# Fitting a helical minibinder to YkuD

How can a small helical protein match a surface that mixes charged, polar and oily groups, many of them on loops? That is the problem posed by this site on YkuD, a putative L,D-transpeptidase from *Bacillus subtilis*. A loop rich in glycine and proline lies beside aromatic side chains, with positive charges and amides nearby. Covering oily groups is generally favorable, but any polar group buried along the way needs a partner to replace the water it loses.

All structures and outcomes here are computed rather than measured, with each shift in binding reflecting how a structure prediction model rates that variant's interface.

Target sequence: MLTYQVKQGDTLNSIAADFRISTAALLQANPSLQAGLTAGQSIVIPGLPDPYTIPYHIAVSIGAKTLTLSLNNRVMKTYPIAVGKILTQTPTGEFYIINRQRNPGGPFGAYWLSLSKQHYGIHGTNNPASIGKAVSKGCIRMHNKDVIELASIVPNGTRVTINR

Starting binder: QRLSSSELRRAARRLLRQGPRGIRRLKRLLDEQFERSGGDDDEIEEFFFLFVDYLAAPPDQREAFERELEEPQ

The predicted pose of the binder on its target:
């Protein structure tokens, strides 16, 4: 199962929100959290595999507006993406794909992949002209064909590194 | 025909109580509101962020979306 290192400023509620699980499920998987939450503590996120058993890695470059898929540290594919506007920039750091929804409706095109950050995901688009631009409210947009392919390759638990 | 955020929240609460048919009706309502806006309505987009998390979540993990429907604007 995925282990998460608690960061300064995290709360039980913020971790549960980021991983789209209930605080009850998080407490059930981690009985020691009844005594409180400590920065640096490792906790288990139920429903996700150990990411180190997954040979895929996703690297996002905000500046280059690319998403690179690697298998065993070797690049498989690089996709063009849209990223967040200056005022609503795509967050940097280490994340995981935690769940998914095909044909989500609205602005999300053919596929939605949730990131372990509340309100953020990798998704398709009904506006392909936006790809290659910094135009979103923070989500990573892909061409529909590309996000369908990505979703078919990587499982939930796949690591996503987002850099400037 | 364009609904306010509070109207959307009320409609979502009503429709989700109807089970799977209500979920399909809510998706249709949100798609219609999004298309009427020309795809450029921040409130409808925010609702879609909440709704997609609801759709992607296991049924026993949908409390966050339901809580958001209860909070005032």
């Amino acid at each position: 199962m995925l282990t998460y290192q608690v960061k300064q400023g995290d709360t039980l509620n913020s971790i549960a929100a980021d991983f789209r699980i209930s605080t009850a499920a998080l407490l059930q998987a981690n009985p020691s959290l009844q005594a409180g939450l400590t920065a640096g503590q490792s906790i288990v996120i139920p429903g996700l595999p150990d990411p180190y058993t997954i040979p895929y890695h996703i690297a996002v470059s905000i500046g280059a507006k690319t998403l690179t898929l690697s298998l065993n540290n070797r690049v498989m594919k690089t996709y063009p993406i849209a990223v967040g506007k200056i005022l609503t920039q795509t967050p940097t750091g280490e994340f995981y794909i935690i769940n998914r929804q095909r044909n989500p409706g609205g602005p999300f095109g053919a596929y939605w992949l949730s990131l372990s950050k509340q309100h953020y995901g990798i998704h398709g688009t009904n506006n392909p002209a936006s790809i290659g631009k910094a135009v979103s409210k923070g989500c990573i947009r892909m061409h529909n064909k590309d996000v369908i392919e990505l979703a078919s390759i990587v499982p939930n638990g796949t690591r996503v590194t987002i850099n400037r | 025909q364009r609904l306010s955020s509070s109207e959307l929240r009320r409609a979502a609460r009503r429709l989700l109580r109807q089970g799977p048919r209500g979920i399909r009706r809510l998706k249709r309502l949100l798609d219609e509101q999004f298309e009427r806006s020309g795809g450029d309505d921040d409130e409808i987009e925010e609702f879609f962020f909440l709704f997609v998390d609801y759709l992607a979540a296991p049924p026993d993990q949908r409390e966050a979306f339901e809580r958001e429907l209860e909070e005032p604007q």

Residues belong to the binder unless marked as the target's. At the start, binder helix 2 lays K27, D31 and F34 against the target loop spanning P104 to P107. On helix 3, F48, F49 and V52 cover the patch around target F108 and W112, D42 and E45 pair with target K137, and D53 pairs with target R20. From helix 4, Q61 reaches target I21 and S22.

Each candidate is made from the best design so far and compared with it.

## 1. What does F34M do?

Computed binding goes down. The phenylalanine on helix 2 rests against target G106 and P107, whereas methionine keeps only the proline contact. A flexible chain may cover this loop less well than a flat ring does. The starting design stays in place.

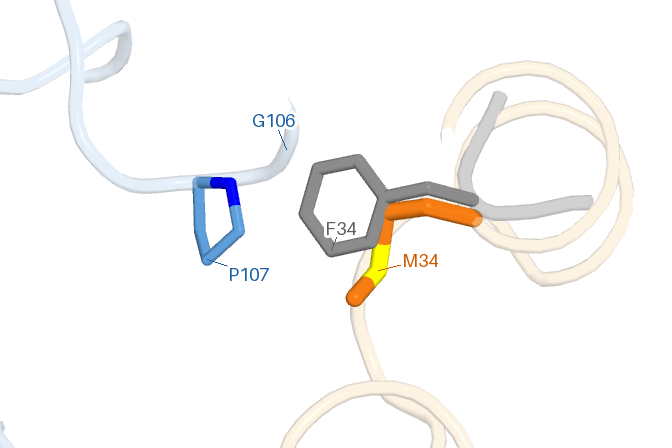
F34M beside target G106 and P107, with the old side chain gray, the new one orange and target residues blue. Each close-up shows one of several predicted models, with close polar atoms joined by dashes; the text goes by what most predictions agree on, which may be fewer bonds.

## 2. How does D31Q/F49T/E68R fare?

This candidate is expected to be a stronger binder. Q31 preserves the hydrogen bond to the backbone of target G106. T49 gives up the ring's contacts with target W112 and C139 and only grazes target F108. On helix 4, R68 brushes target A17 and Q118, where glutamate had no lasting contact.

Elsewhere, K27 gains a hydrogen bond to the backbone of target N103, and F65 settles against target R20. The benefit may come from a shift in how the binder sits, but no single change can be credited. All three are carried forward.

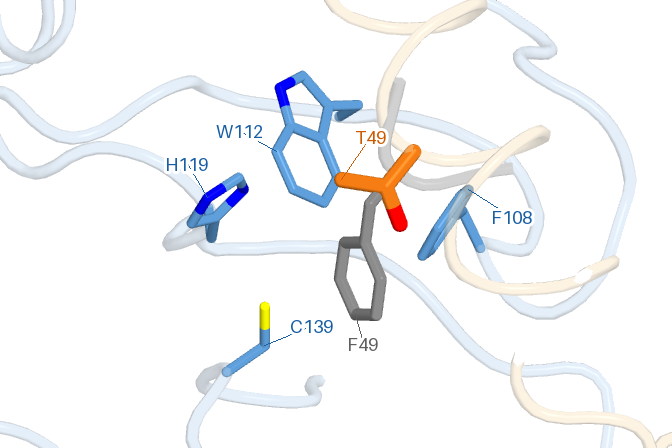
F49T with target F108, W112, H119 and C139.

## 3. What follows from A56S?

The change is predicted to impair binding. On helix 3, alanine's contact with target N99 becomes a hydrogen bond from serine, while E45 loses its salt bridge to target K137 and V52 leaves target P104. The new bond may not repay the cost of taking a hydroxyl out of water. Alanine stays.

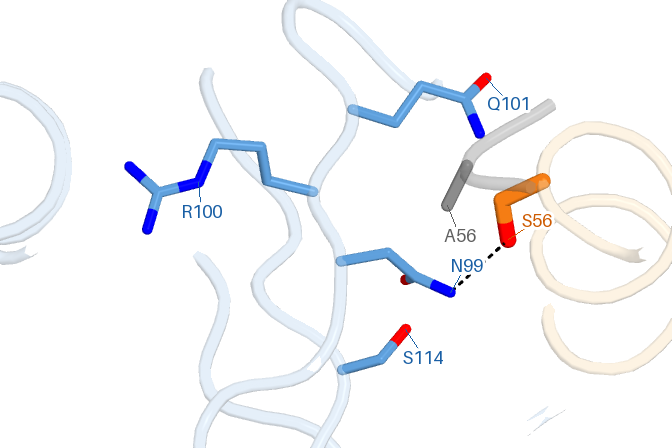
A56S with target N99, R100, Q101 and S114.

## 4. What about A56S/R68F?

The pair is predicted to be damaging. Serine now bonds to target Q101, and F68 lacks even the light contacts that arginine made. D42 and E45 trade target K137 for other partners as E46 takes it up. Since A56S is unfavorable alone, the part played by R68F is unclear. Neither is kept.

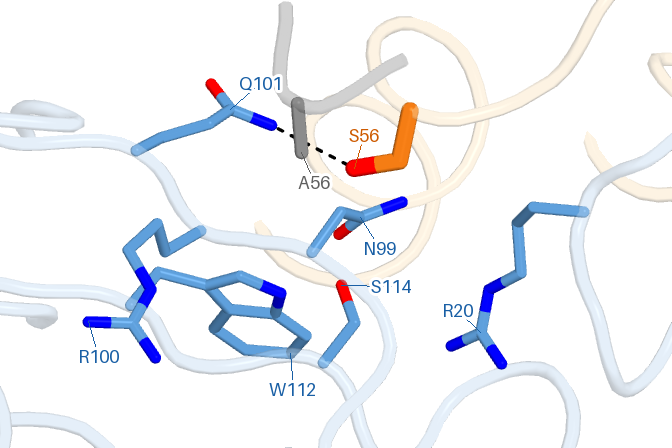
A56S among target residues including N99, Q101 and W112.

## 5. Does F34L alter the picture?

The change is predicted to be tolerated, with binding about the same. Like methionine, leucine touches target P107 but not G106. Q31 and F48 loosen their hold on that loop, while T49 gains contact with target F108 and W112, perhaps in compensation. Losing the glycine contact therefore cannot by itself explain the methionine result. F34 is retained.

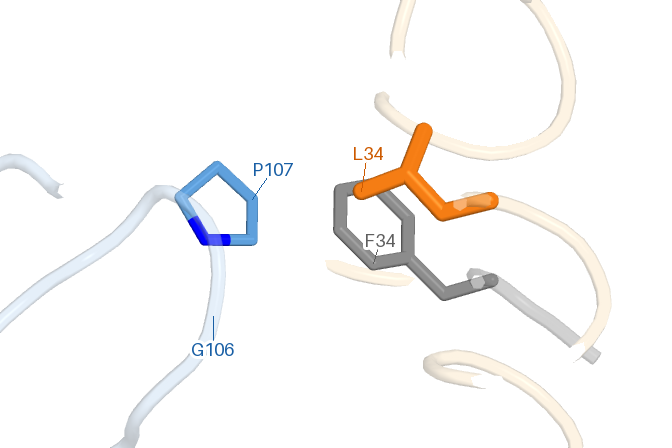
F34L beside target G106 and P107.

## 6. What happens with T49V/A56T?

This candidate is expected to be a weaker binder. Valine sits against target F108 and H119, more contact than threonine made, and T56 adds a hydrogen bond to target N99. However, V52 parts from target P104 and F65 from target R20, just as with A56S alone. That echo suggests a larger, polar residue at 56 unsettles the fit, although T49V could contribute. Both changes are dropped.

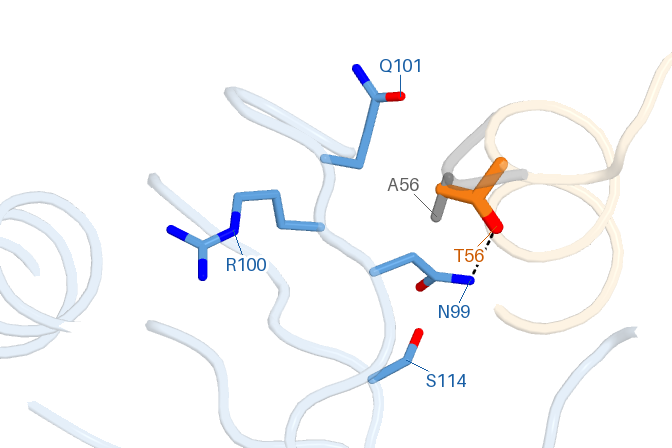
A56T with target N99, R100, Q101 and S114.

## 7. Where does K27F/F34M/T49R lead?

Computed binding falls sharply. The binder cannot be placed reliably, so there are no new contacts to interpret. Phenylalanine's side chain cannot supply lysine's hydrogen bond to target N103, and arginine brings a long, charged chain to a position near target F108. Either might compound the cost of F34M. None is kept.

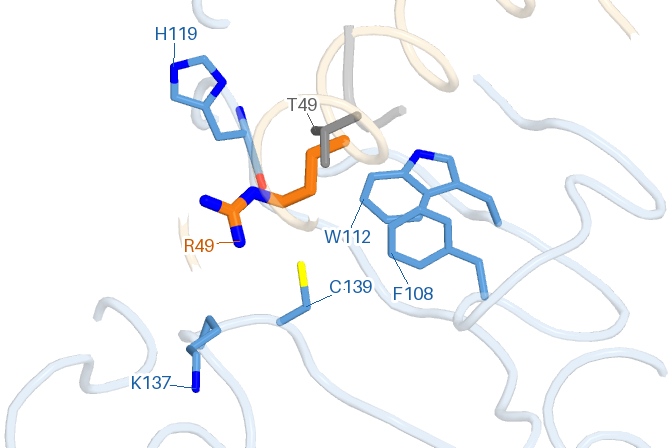
T49R with target F108, W112, H119, K137 and C139.

## 8. What is the effect of E32R/D53N?

The pair is predicted to impair binding slightly. Position 32 has no persistent target contact before or after. At 53, neutral asparagine reduces the salt bridge with target R20 to a hydrogen bond. The lost charge pairing is a plausible cause, though added positive charge at 32 could also matter near a basic site. The best design so far stands.

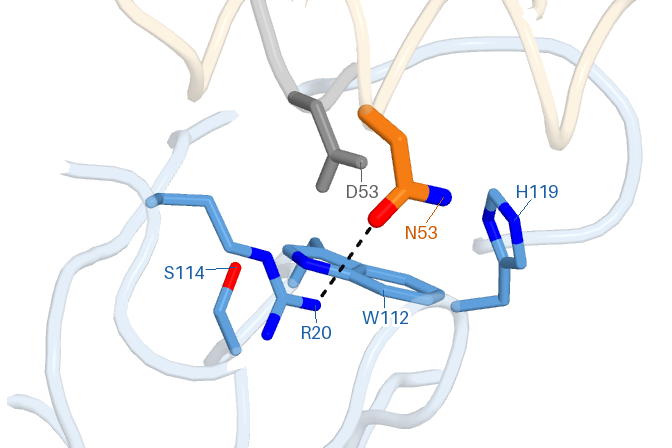
D53N with target R20, W112, S114 and H119.

## 9. How does Q31L compare?

Computed binding is essentially unchanged. Leucine cannot make glutamine's hydrogen bond to the target backbone at G106, and only skims target G105 and G106. Meanwhile, K27 gains a bond to the backbone of target P104. The bond from position 31 thus appears dispensable, or at least replaceable. Q31 remains.

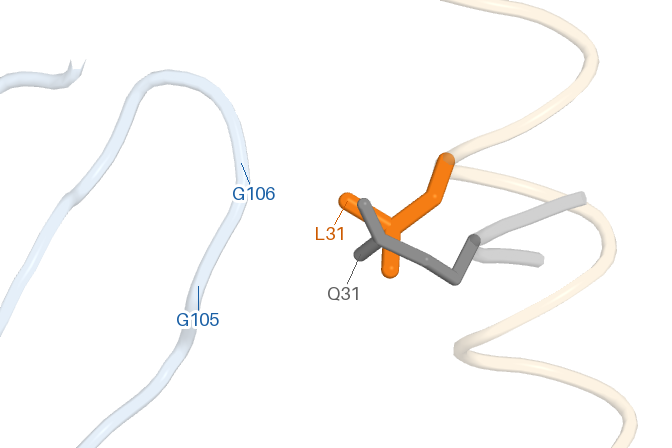
Q31L beside target G105 and G106.

## 10. What does D53E/P59A bring?

The pair is predicted to be advantageous. Glutamate keeps the salt bridge to target R20 and, being one methylene longer, also hydrogen-bonds to the backbone and side chain of target H119. Position 59 on helix 4 makes no steady contact as either residue. The extra reach at 53 is the likelier explanation, though replacing proline could affect the helix. Both changes are carried forward.

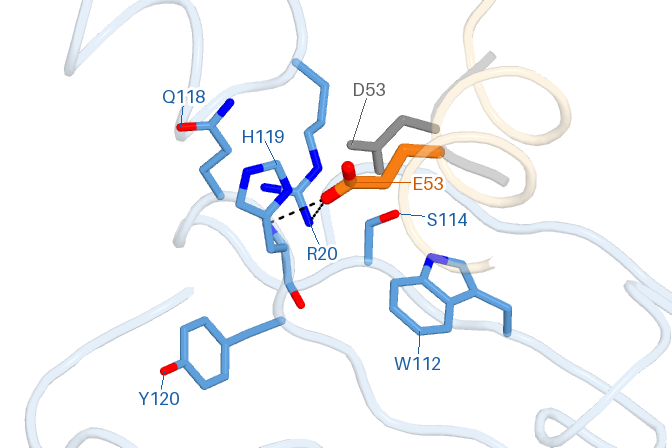
D53E among target residues including R20, H119 and Y120.

## 11. How does the binder respond to K27R/F34M/V52I?

It is expected to be a much weaker binder. R27 bonds to the target backbone at P104 as well as N103, M34 again touches only target P107, and I52 meets the same target residues as valine: P104, F108 and W112. Elsewhere, F48 lifts off target G105 and G106, and E53 loses its bond to the side chain of target H119.

Extra bulk may displace these neighbors, but the contacts do not fully explain so large a drop. The candidate is set aside.

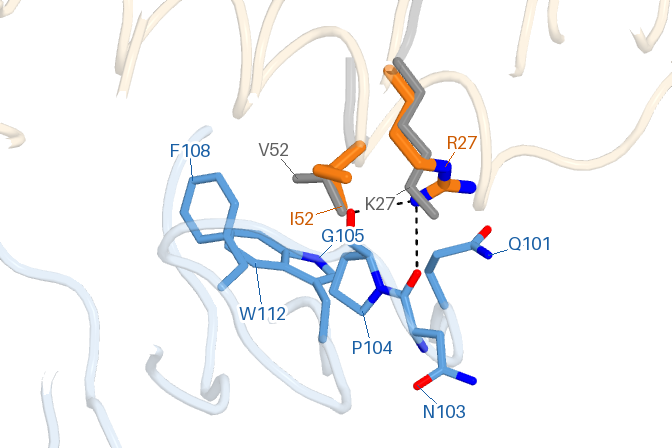
V52I and K27R with target residues including N103, P104, F108 and W112.

## 12. What comes of K27H?

Computed binding goes up slightly. Histidine hydrogen-bonds to the backbone of target P104, where lysine bonded to that of target N103, and F48 loses touch with target G105. A shorter, less flexible side chain may give up less freedom when it engages the loop. H27 joins the best design so far.

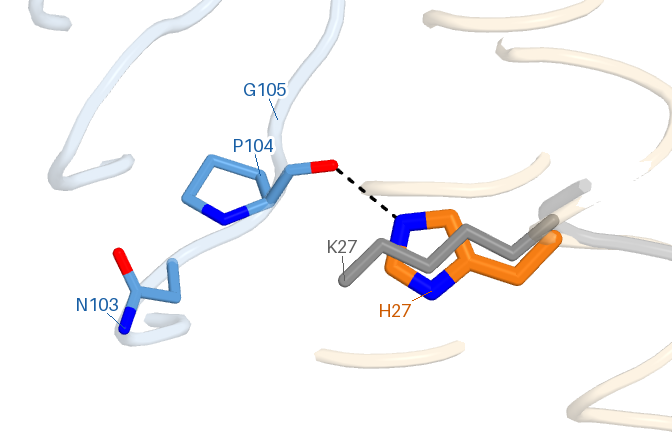
K27H beside target N103, P104 and G105.

## 13. What happens with E46Y/V52L/L55Y?

These changes are predicted to be severely damaging, and no dependable bound arrangement emerges. Beforehand, E46 pairs with target K137, V52 nestles among target P104, F108 and W112, and L55 leans on target Q101. Removing a charge while enlarging all three side chains may keep helix 3 from seating, but the individual effects cannot be separated. None is kept.

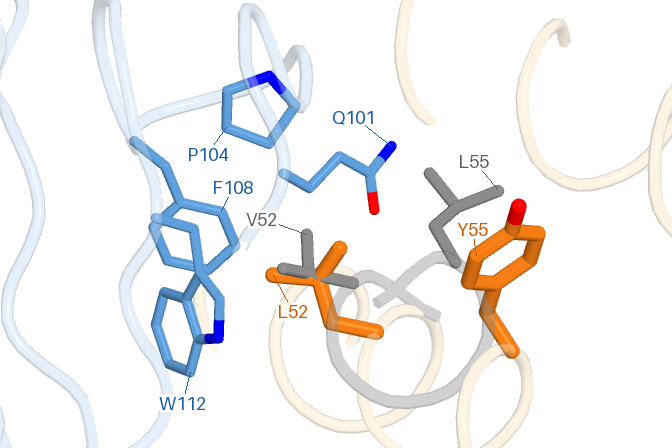
V52L and L55Y with target Q101, P104, F108 and W112.

## 14. What does E53Q do?

The change is predicted to impair binding. Glutamine has glutamate's length without its charge. It hydrogen-bonds to target R20 and touches target W112, but the salt bridge and the bonds to target H119 disappear. Length alone seems insufficient here, and E53 stays.

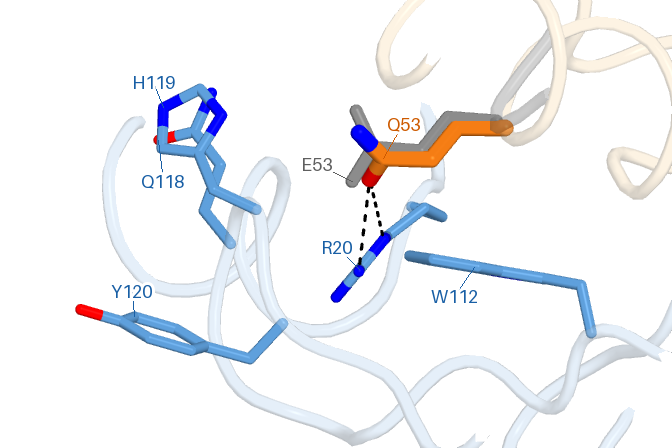
E53Q among target residues including R20, W112 and H119.

## 15. How does E53D fare?

Computed binding drops steeply. Aspartate keeps the salt bridge to target R20 but bonds to target S114 in place of H119, and F48 loses contact with target P107. Because A59 is still present, this change isolates position 53 and supports the inference that glutamate's reach accounts for the gain in candidate 10. E53 is retained.

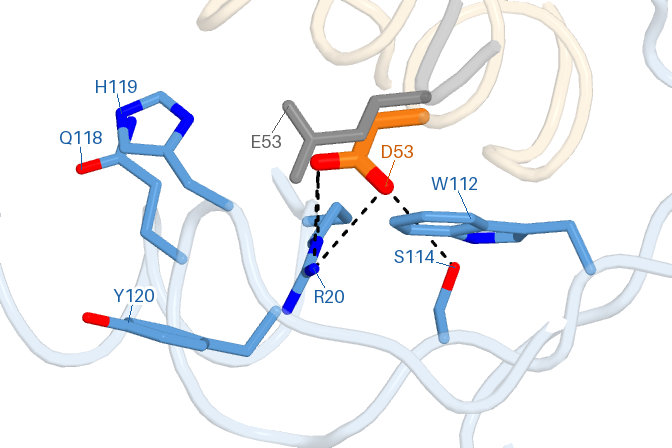
E53D among target residues including R20, S114 and H119.

## The resulting design

The overall best is candidate 12, which carries K27H/D31Q/F49T/D53E/P59A/E68R and is predicted to bind far better than the starting design.

Final sequence: QRLSSSELRRAARRLLRQGPRGIRRLHRLLQEQFERSGGDDDEIEEFFTLFVEYLAAPADQREAFERRLEEPQ

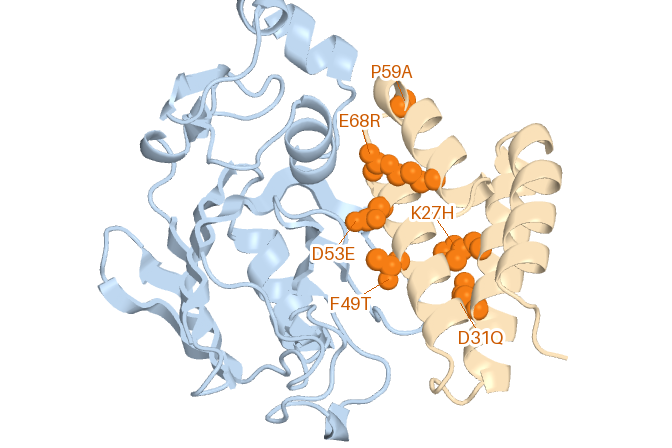
The whole final complex, with the target pale blue, the binder pale orange and side chains that differ from the start shown as orange spheres.

## What this target wants from a binder

The predictions most clearly favor glutamate at 53, which offers both a charge for target R20 and the reach to bond with target H119. Acidic D42 and E46 anchor another part of helix 3 at target K137. Between these charged sites, F48 and V52 supply nonpolar cover around target F108, while L55 meets target Q101. Threonine suffices at 49, and alanine is favored over serine at 56.

Along the target's glycine and proline loop, the predictions favor a hydrogen-bonding residue at 27, with histidine slightly ahead of lysine, and phenylalanine or leucine at 34. Position 31 accepts glutamine or leucine. On helix 4, Q61 and F65 engage target R20 to S22, though no alternatives are tested there.

The predictions argue against shortening or neutralizing E53, placing methionine at 34, or adding a hydroxyl at 56. Enlarging V52 also calls for caution: both candidates that do so lose much of their computed binding, although each carries other changes too.